The target was the antibiotic biosynthesis monooxygenase from Lautropia dentalis.

Target sequence: MENPALAGDRTMAPGHGRYHNAFFPPPHSGASMSKPVHLFVTLQAKPGQMEALQQAIAGLVAGSRQEAGCVSYNAAYADDGITAYIVEHWKDQAAVDFHNKTPHFIEGVKKLQEHSSNLQIHNVHWLD

Starting nanobody, numbered sequentially along the chain: EVQLVESGGGLVQAGGSLRLSCVASGITVSGRLMAWYRQPPGNERDWVATIIDGGTSYADSVKGRFTVSRDNAKNTLYLQMNSLEPEDTATYYCWDFRQNIWGQGTLVTVSS

Predicted structure:
């Protein structure tokens, strides 16, 4: 009970460039075309510099949220009074590359580096 | 695999100069945000200098004495350190922002 082989009949259908349907849902991009980027940043303020660090983070939050490629950009402070976190969600790597060239990123990163003692940045993948 | 390898550290008298190198593999240094950090003995890492496509920046303690640069053809980041002081004694690290990767460091000792 096996299907007959479709032997020898390679019918070349006329080429039809069909580019549309009457209704076309949003594209289902493969994972290899673009991927969201999630960044998890941890930092600790240098002694006496938490206010300056918070001001730098606030500038980054405000500027970054205006970018078309920014899905979300949130900051949090730990109960120890010196630790801060930034949680970033970008549409794709191109969005991050654009972000890295903005004035608020350039100025903001300089201030983060200046006022913190332990800056770490991780690409992360969220659990479901 | 991305790797950063620092070299050029050593012992130098105060007032002297050194040039540190960071050779990259697995990435192209051109256009990337990269930085030098240093860790003095018994202390945390501290920022020294950053280079990005739009320019350079420096910690106040090294401004005017240190210069960060890169040679895209050699895929190498440099730190030129002039007028060295004993307070500059540290292990110096190269860092790539995008990959969040560090080199293994090169030790600079500045004697008085």
């Amino acid at each position: 009970m096996e299907n007959p082989a479709l032997a020898g009949d390679r019918t070349m259908a006329p080429g039809h460039g069909r580019y549309h349907n009457a209704f076309f849902p949003p594209p289902h991009s493969g994972a290899s075309m673009s991927k969201p980027v999630h960044l998890f940043v941890t930092l600790q303020a240098k002694p006496g510099q938490m206010e300056a660090l918070q001001q730098a983070i606030a500038g980054l939050v405000a500027g970054s949220r205006q970018e078309a490629g920014c899905v979300s950009y949130n900051a949090a402070y730990a109960d120890d009074g010196i630790t801060a976190y930034i949680v970033e969600h970008w549409k794709d790597q191109a969005a991050v590359d654009f972000h890295n060239k903005t004035p608020h990123f350039i100025e903001g990163v300089k201030k983060l580096q200046e006022h913190s003692s332990n800056l770490q940045i991780h690409n992360v993948h969220w659990l479901d | 695999e991305v790797q950063l390898v620092e070299s050029g550290g050593g012992l130098v008298q105060a007032g002297g100069s050194l040039r540190l190198s960071c050779v990259a593999s697995g990435i192209t240094v051109s256009g990337r945000l990269m930085a030098w950090y240093r860790q003095p003995p018994g202390n945390e890492r501290d920022w020294v200098a950053t280079i990005i496509d739009g320019g350079t920046s420096y910690a106040d303690s090294v401004k005017g004495r240190f210069t960060v640069s890169r040679d895209n053809a050699k895929n190498t980041l440099y730190l030129q350190m002039n007028s060295l002081e004993p307070e500059d004694t540290a292990t110096y690290y190269c860092w790539d922002f995008r990959q969040n990767i560090w080199g293994q460091g090169t030790l600079v000792t500045v004697s008085s």

All structures and effects on binding described here were computed, and none has been tested by experiment.

The first trial made the mutation Arg98→Leu in the binder's CDR3, which was predicted to be severely damaging. In the parent, here the starting design, Arg98 lay against the target's Gln93 and formed a salt bridge with its Asp97. Leucine cannot supply that charge pairing, which may explain the loss, although the variant could not be placed reliably on the target.

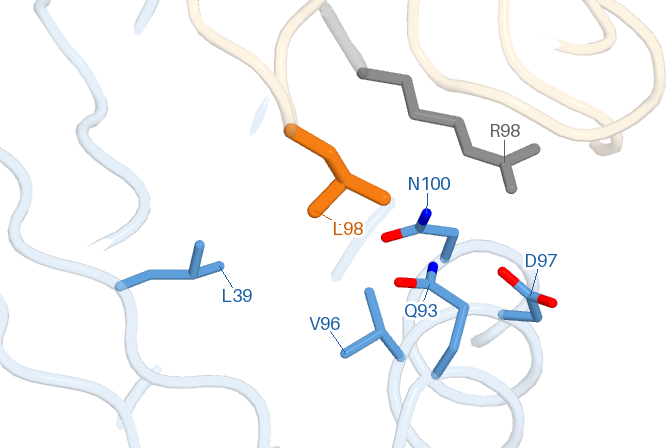
Arg98→Leu, with the old side chain in gray, the new one in orange and target residues, including Gln93 and Asp97, in blue. In every panel, a dashed line is a polar contact in that particular model; the discussion ignores those that don't recur across predictions.

Phe97→His, next door in CDR3, also ranked far worse than the parent. The phenylalanine had rested against Phe105 on a target helix and Ile121 on a target strand. Histidine keeps a ring but is smaller and more polar, so it probably suited this hydrophobic pair poorly. No dependable binding geometry emerged.

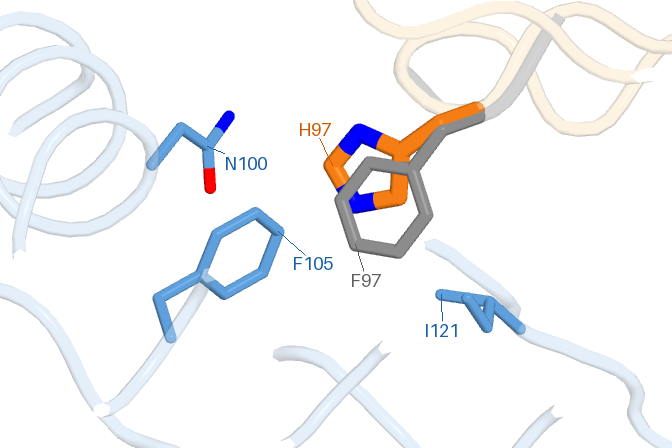
Phe97→His laid onto the parent's pose, near target Phe105 and Ile121.

With Asn100→Arg in CDR3, predicted affinity decreased sharply. The binder's Asn100 had packed against target Ile121 and hydrogen-bonded to its backbone. A short amide is well suited to meeting a strand's backbone, whereas a long, charged arginine may not have fitted so close. The modeled complex was too uncertain to confirm this.

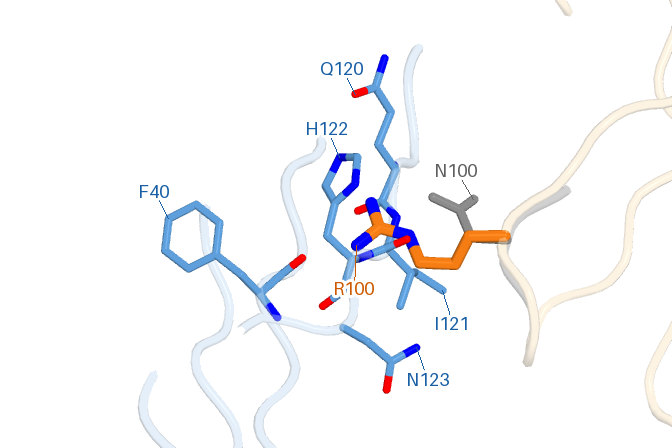
Asn100→Arg laid onto the parent's pose, near target Gln120, Ile121 and His122.

The CDR2 mutation Thr50→Gln badly underperformed the parent in silico. Thr50 had made a hydrogen bond to the target's helical Gln113, as had the binder's framework residues Tyr37 and Trp47. Glutamine can also hydrogen-bond, so its greater length was the likelier difficulty at this shared site, but the variant had no trustworthy pose to inspect.

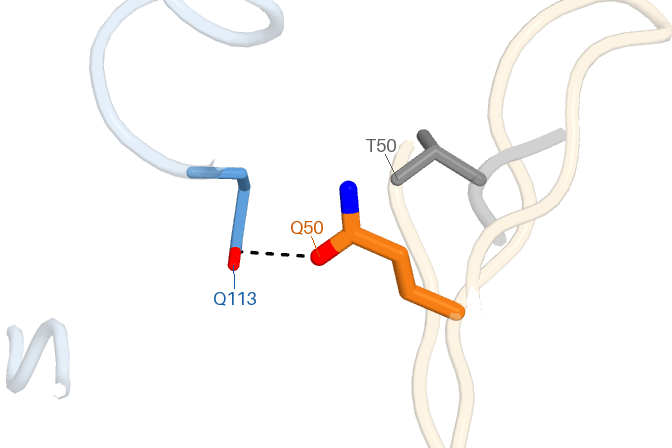
Thr50→Gln beside target Gln113.

Trp95→Phe, at the base of CDR3, was predicted to be advantageous. Trp95 had leaned on target Ile121, while Phe95 made no consistent contact with the target. The binder shifted, bringing its Phe97 against target Leu119 and giving its Asn100 a hydrogen bond to target His122. In exchange, binder Leu33 lost its packing on target Phe105, and binder Asn100 its packing on target Ile121. The smaller ring may have helped indirectly by letting the binder settle differently. This variant became the parent.

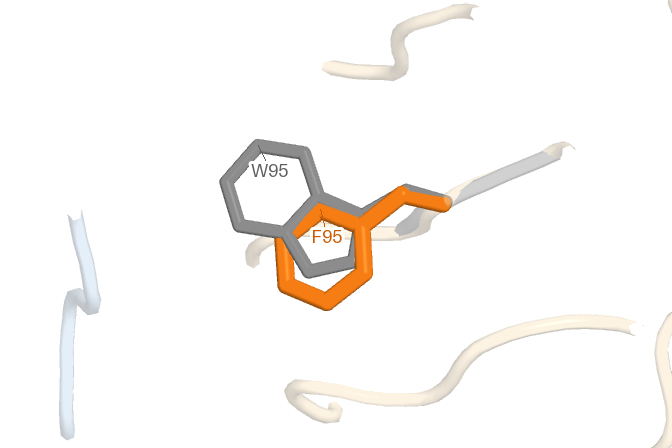
Trp95→Phe, with the old binder laid onto the new pose and no target residue close enough to draw.

The next trial combined Asp53→Glu and Ser57→Ile in CDR2 with Phe97→Trp in CDR3, and predicted affinity was lower. Asp53 had only grazed target Lys101, whereas Glu53 packed against it and formed a salt bridge. Ile57 lay against target Lys110 as the serine had. Trp97 kept the phenylalanine's contacts with target Leu119 and Ile121 and added Val109 and Gln113, and the pose moved. These richer contacts did not explain the decline, nor could it be assigned to one mutation.

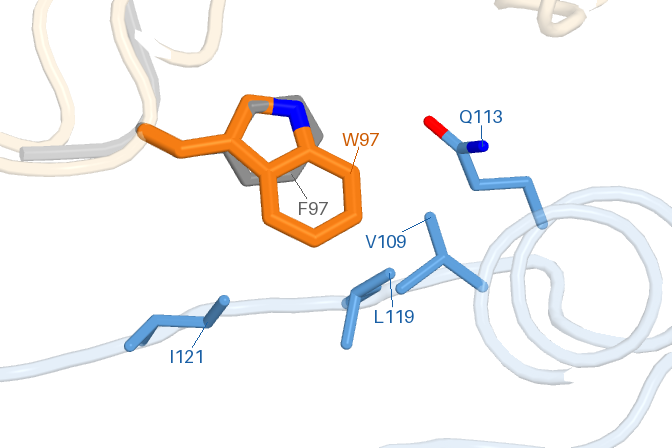
Phe97→Trp among target Val109, Gln113, Leu119 and Ile121.

Ser57→Glu in CDR2, together with Arg98→Pro and Gln99→Glu in CDR3, ranked far worse. In the parent, Ser57 met target Lys110, Arg98 now rested on target Phe24, and Gln99 just brushed target Asn21. Glutamate might have paired with the lysine, but proline restricts a loop's backbone, and the set also made the binder considerably more negative. With no credible complex, these effects could not be separated.

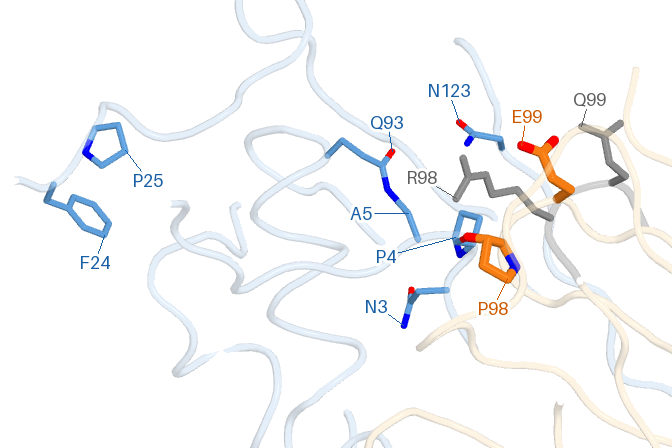
Arg98→Pro and Gln99→Glu near target Phe24, Pro25, Gln93 and Asn123.

Arg98→Tyr alone was predicted to be tolerated, ranking about level with the parent. The arginine's contact with target Phe24 gave way to tyrosine packing against target Ile121. A positive charge was therefore apparently dispensable here, and an aromatic ring could stand in by finding a different partner. With no clear gain, the parent was retained.

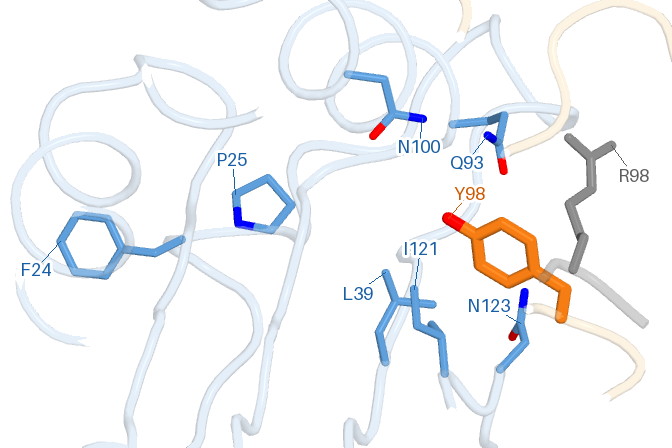
Arg98→Tyr among target Phe24, Leu39, Asn100 and Ile121.

Predicted affinity fell steeply with Leu33→Arg in CDR1. Leu33 was only in marginal contact with target Phe105 and Ile121, yet its replacement left no convincing docked arrangement. A plausible reading is that this position faced a hydrophobic patch, where a bulky charged group would be costly to bury.

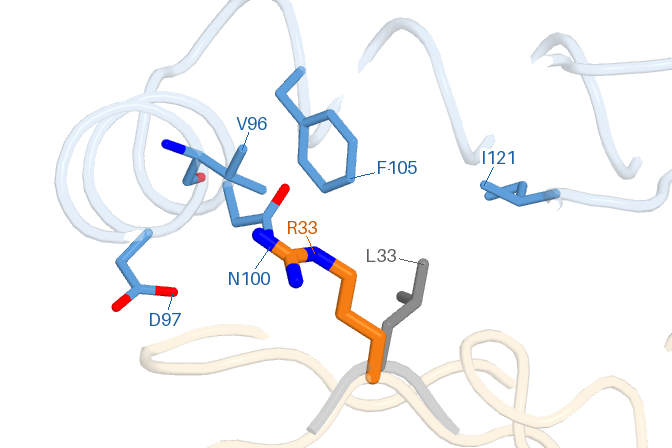
Leu33→Arg laid onto the parent's pose, near target Phe105 and Ile121.

Asp53→Glu, now tested by itself, was predicted to be strongly damaging. The longer side chain again turned a glancing contact with target Lys101 into a salt bridge. The pose shifted, and binder Leu33 regained its packing on target Phe105. Neither contact accounted for the outcome, though exposed salt bridges often contribute little, because water already solvates both charges well.

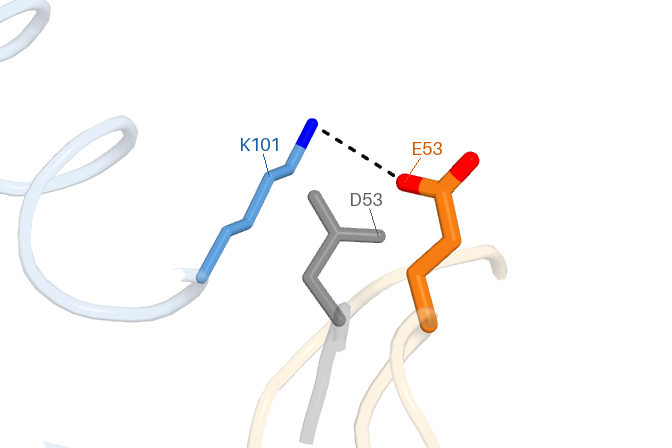
Asp53→Glu beside target Lys101.

Shortening a CDR3 side chain with Gln99→Asn gave a design that ranked worse. The residue traded a faint contact with target Asn21 for an equally faint one with Asn123. Elsewhere, binder Leu33 packed on target Phe105, and binder Glu44 and Arg98 gained hydrogen bonds to target Ser117 and Gln93, respectively. Binder Ile52, however, came away from Phe105. That loss may have outweighed the gains, but the contacts offered no clear explanation.

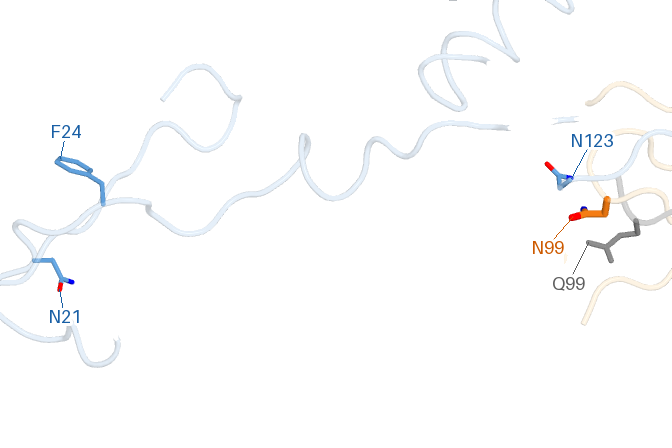
Gln99→Asn near target Asn21, Phe24 and Asn123.

A trial joining Asp53→Ser and Gly54→Ser in CDR2 with Arg98→Ile in CDR3 underperformed heavily in silico. Asp53 had been at the fringe of target Lys101, Gly54 had skimmed target Asn100 and Ile106, and Arg98 had lain on target Phe24. The variant's placement was unresolved. Losing a flexible glycine could have strained CDR2, or the branched isoleucine could have suited CDR3 poorly, but no mutation was isolated.

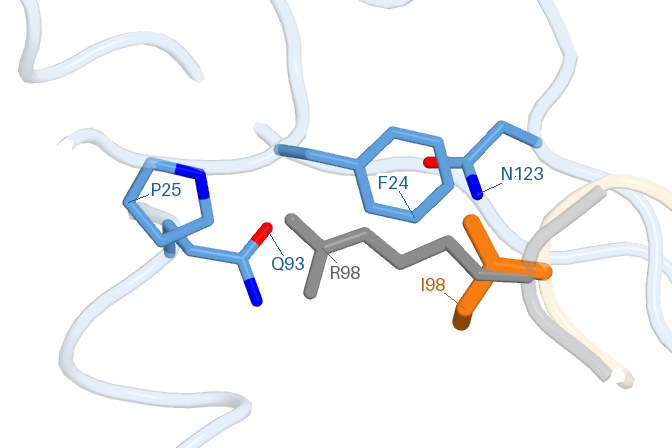
Arg98→Ile laid onto the parent's pose, near target Phe24, Pro25, Gln93 and Asn123.

Leu33→Val, Thr50→Leu and Gln99→Thr, one in each CDR, together gave much lower predicted affinity. Leu33 had lightly touched target Phe105 and Ile121, and Gln99 target Asn21, while Thr50 had kept its hydrogen bond to target Gln113. Leucine's side chain cannot make that bond. Given the earlier glutamine result, position 50 was a reasonable suspect, although the other mutations and the lack of a reliable pose left this open.

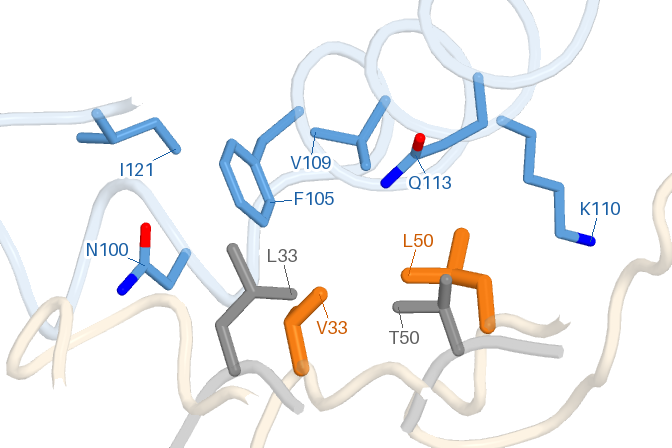
Thr50→Leu and Leu33→Val near target Phe105, Gln113 and Ile121.

Ile52→Val in CDR2, combined with Arg98→Met and Asn100→His in CDR3, ranked far below the parent. Position 52 kept its contact with target Phe105 and exchanged target Ile106 for target Asn100. Met98 left target Phe24 and made only slight contact with Leu39, Ile121 and Asn123. His100 packed along target Gln120, Ile121 and His122, preserving the hydrogen bond to the Ile121 backbone but not the one to His122. As the pose moved, binder Leu33 reached target Phe105, and the salt bridge from framework Asp46 to target Lys46 broke.

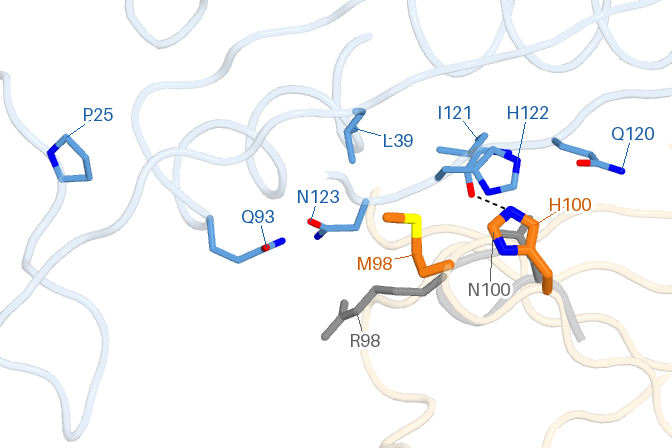
Arg98→Met and Asn100→His near target Leu39, Gln120, Ile121 and His122.

When Ile52→Val was made alone, predicted affinity increased greatly. Val52 again packed on target Asn100 and Phe105, where isoleucine had met Phe105 and Ile106, and binder Leu33 gained packing on Phe105. Removing one methyl group may have let the two hydrophobic side chains fit around that ring together. The result also suggested that the preceding trial's loss came from one or both CDR3 mutations. Val52 joined Phe95 in the new parent.

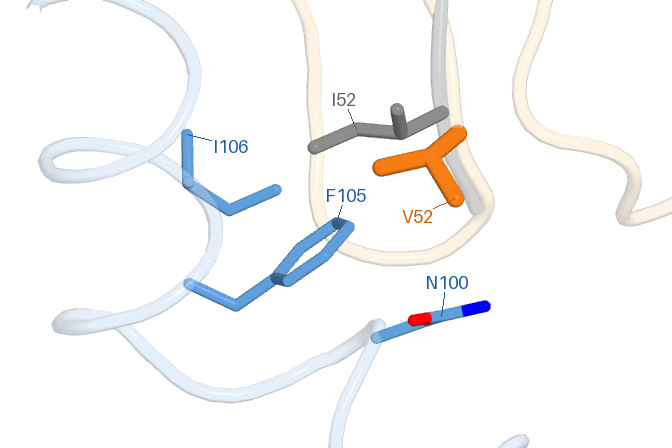
Ile52→Val beside target Asn100, Phe105 and Ile106.

Gly55→Gln in CDR2, with Phe97→Leu and Arg98→Tyr in CDR3, outperformed that parent in silico. Gln55 packed against target Ile106, which glycine had scarcely reached. Leu97 kept the contact with target Ile121 but gave up Leu119. Arg98 had only skirted target Gln93 and Asn123, whereas Tyr98 packed against target Val96, Asn100 and Ile121 and hydrogen-bonded to that asparagine.

The pose shifted, and binder Val52 lost contact with target Asn100. The binder's own Asn100 gave up both hydrogen bonds to the target strand and lay against Gln120 instead. Since tyrosine alone had been neutral in an earlier parent, its new fit may have depended on the surrounding mutations, and none could be credited individually. All three were carried forward.

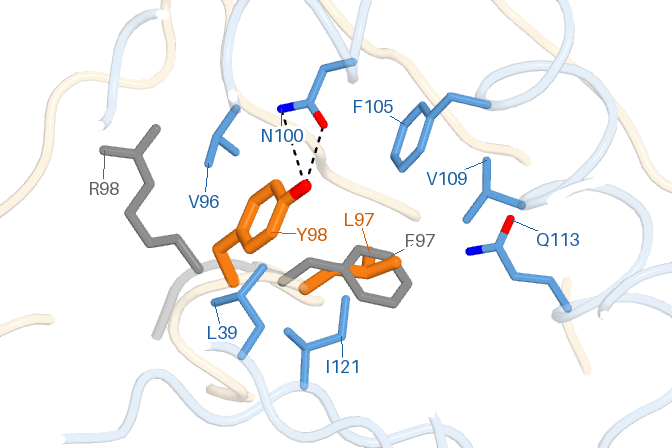
Arg98→Tyr and Phe97→Leu near target Val96, Asn100 and Ile121, with the old binder laid onto the new pose.

Tyr98→Gly was predicted to be highly damaging. The packing against target Val96, Asn100 and Ile121 vanished along with the hydrogen bond, leaving only a passing contact with target Asn123. Binder Leu97 also lost hold of Ile121. The tyrosine thus seemed both to contact the target and to steady its neighbor, and glycine's flexibility may have loosened the loop further.

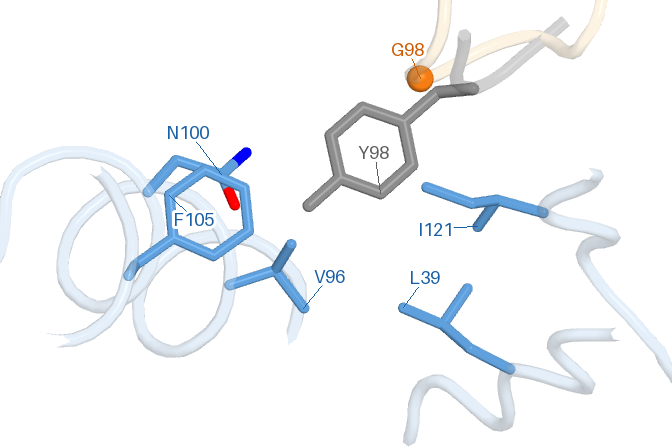
Tyr98→Gly near target Val96, Asn100 and Ile121.

Tyr98→His likewise ranked far worse. Histidine still packed on target Ile121, but lost the contacts with target Val96 and Asn100, including the hydrogen bond. Binder Asn100 recovered its bond to the Ile121 backbone, evidently without compensating. The smaller ring probably could not span the distance from strand to helix as tyrosine did. The parent kept Tyr98.

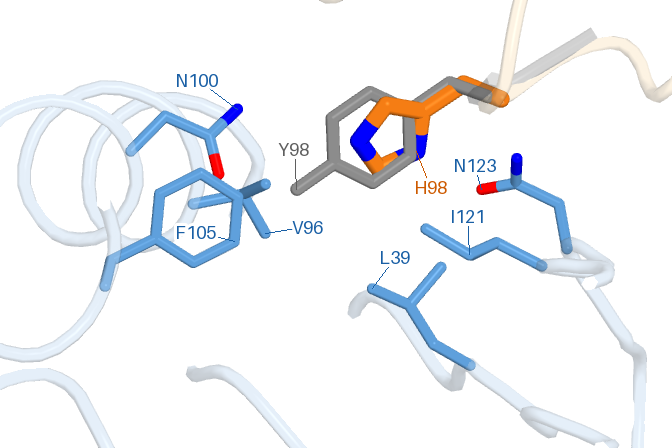
Tyr98→His near target Val96, Asn100 and Ile121.

The best design overall carried Ile52→Val, Gly55→Gln, Trp95→Phe, Phe97→Leu and Arg98→Tyr. It ranked far better than the starting nanobody, and its interface was modeled with confidence.

Final sequence: EVQLVESGGGLVQAGGSLRLSCVASGITVSGRLMAWYRQPPGNERDWVATIVDGQTSYADSVKGRFTVSRDNAKNTLYLQMNSLEPEDTATYYCFDLYQNIWGQGTLVTVSS

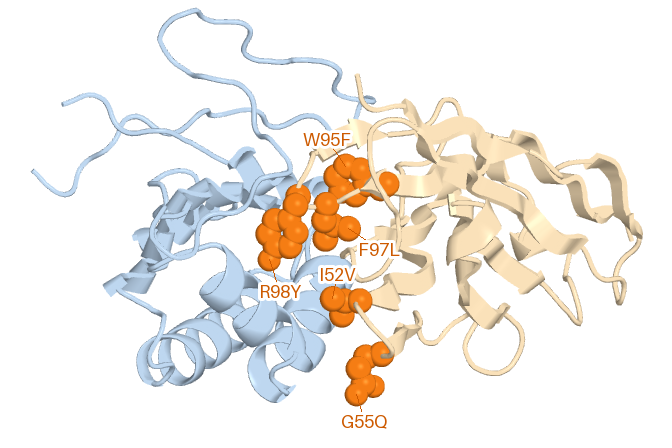
The final complex, with the target in pale blue, the binder in pale orange and side chains that differ from the start as orange spheres.

For this target, the predictions favor hydrophobic cover over Phe105 and Ile121, supplied by binder Leu33 and a nonpolar residue such as leucine at 97. In the final setting they favor tyrosine at binder position 98, where its ring and hydroxyl can engage target Val96, Asn100 and Ile121. They also favor the smaller valine at 52 and phenylalanine at 95, probably for overall fit. A short hydrogen-bonding residue at 50 appears to suit target Gln113, alongside framework Trp47. Binder Asp46 paired with target Lys46, Gln55 with Ile106, Ser57 with Lys110 and Asn100 with Gln120, although their separate contributions to the final design were untested.

The predictions argue against arginine at binder positions 33 and 100, histidine at 97, glutamine at 50, asparagine at 99, and leucine, glycine or histidine at 98. They also disfavor glutamate at 53, despite its salt bridge. Across these trials, a well-fitting side chain tended to matter more to predicted affinity than an added contact.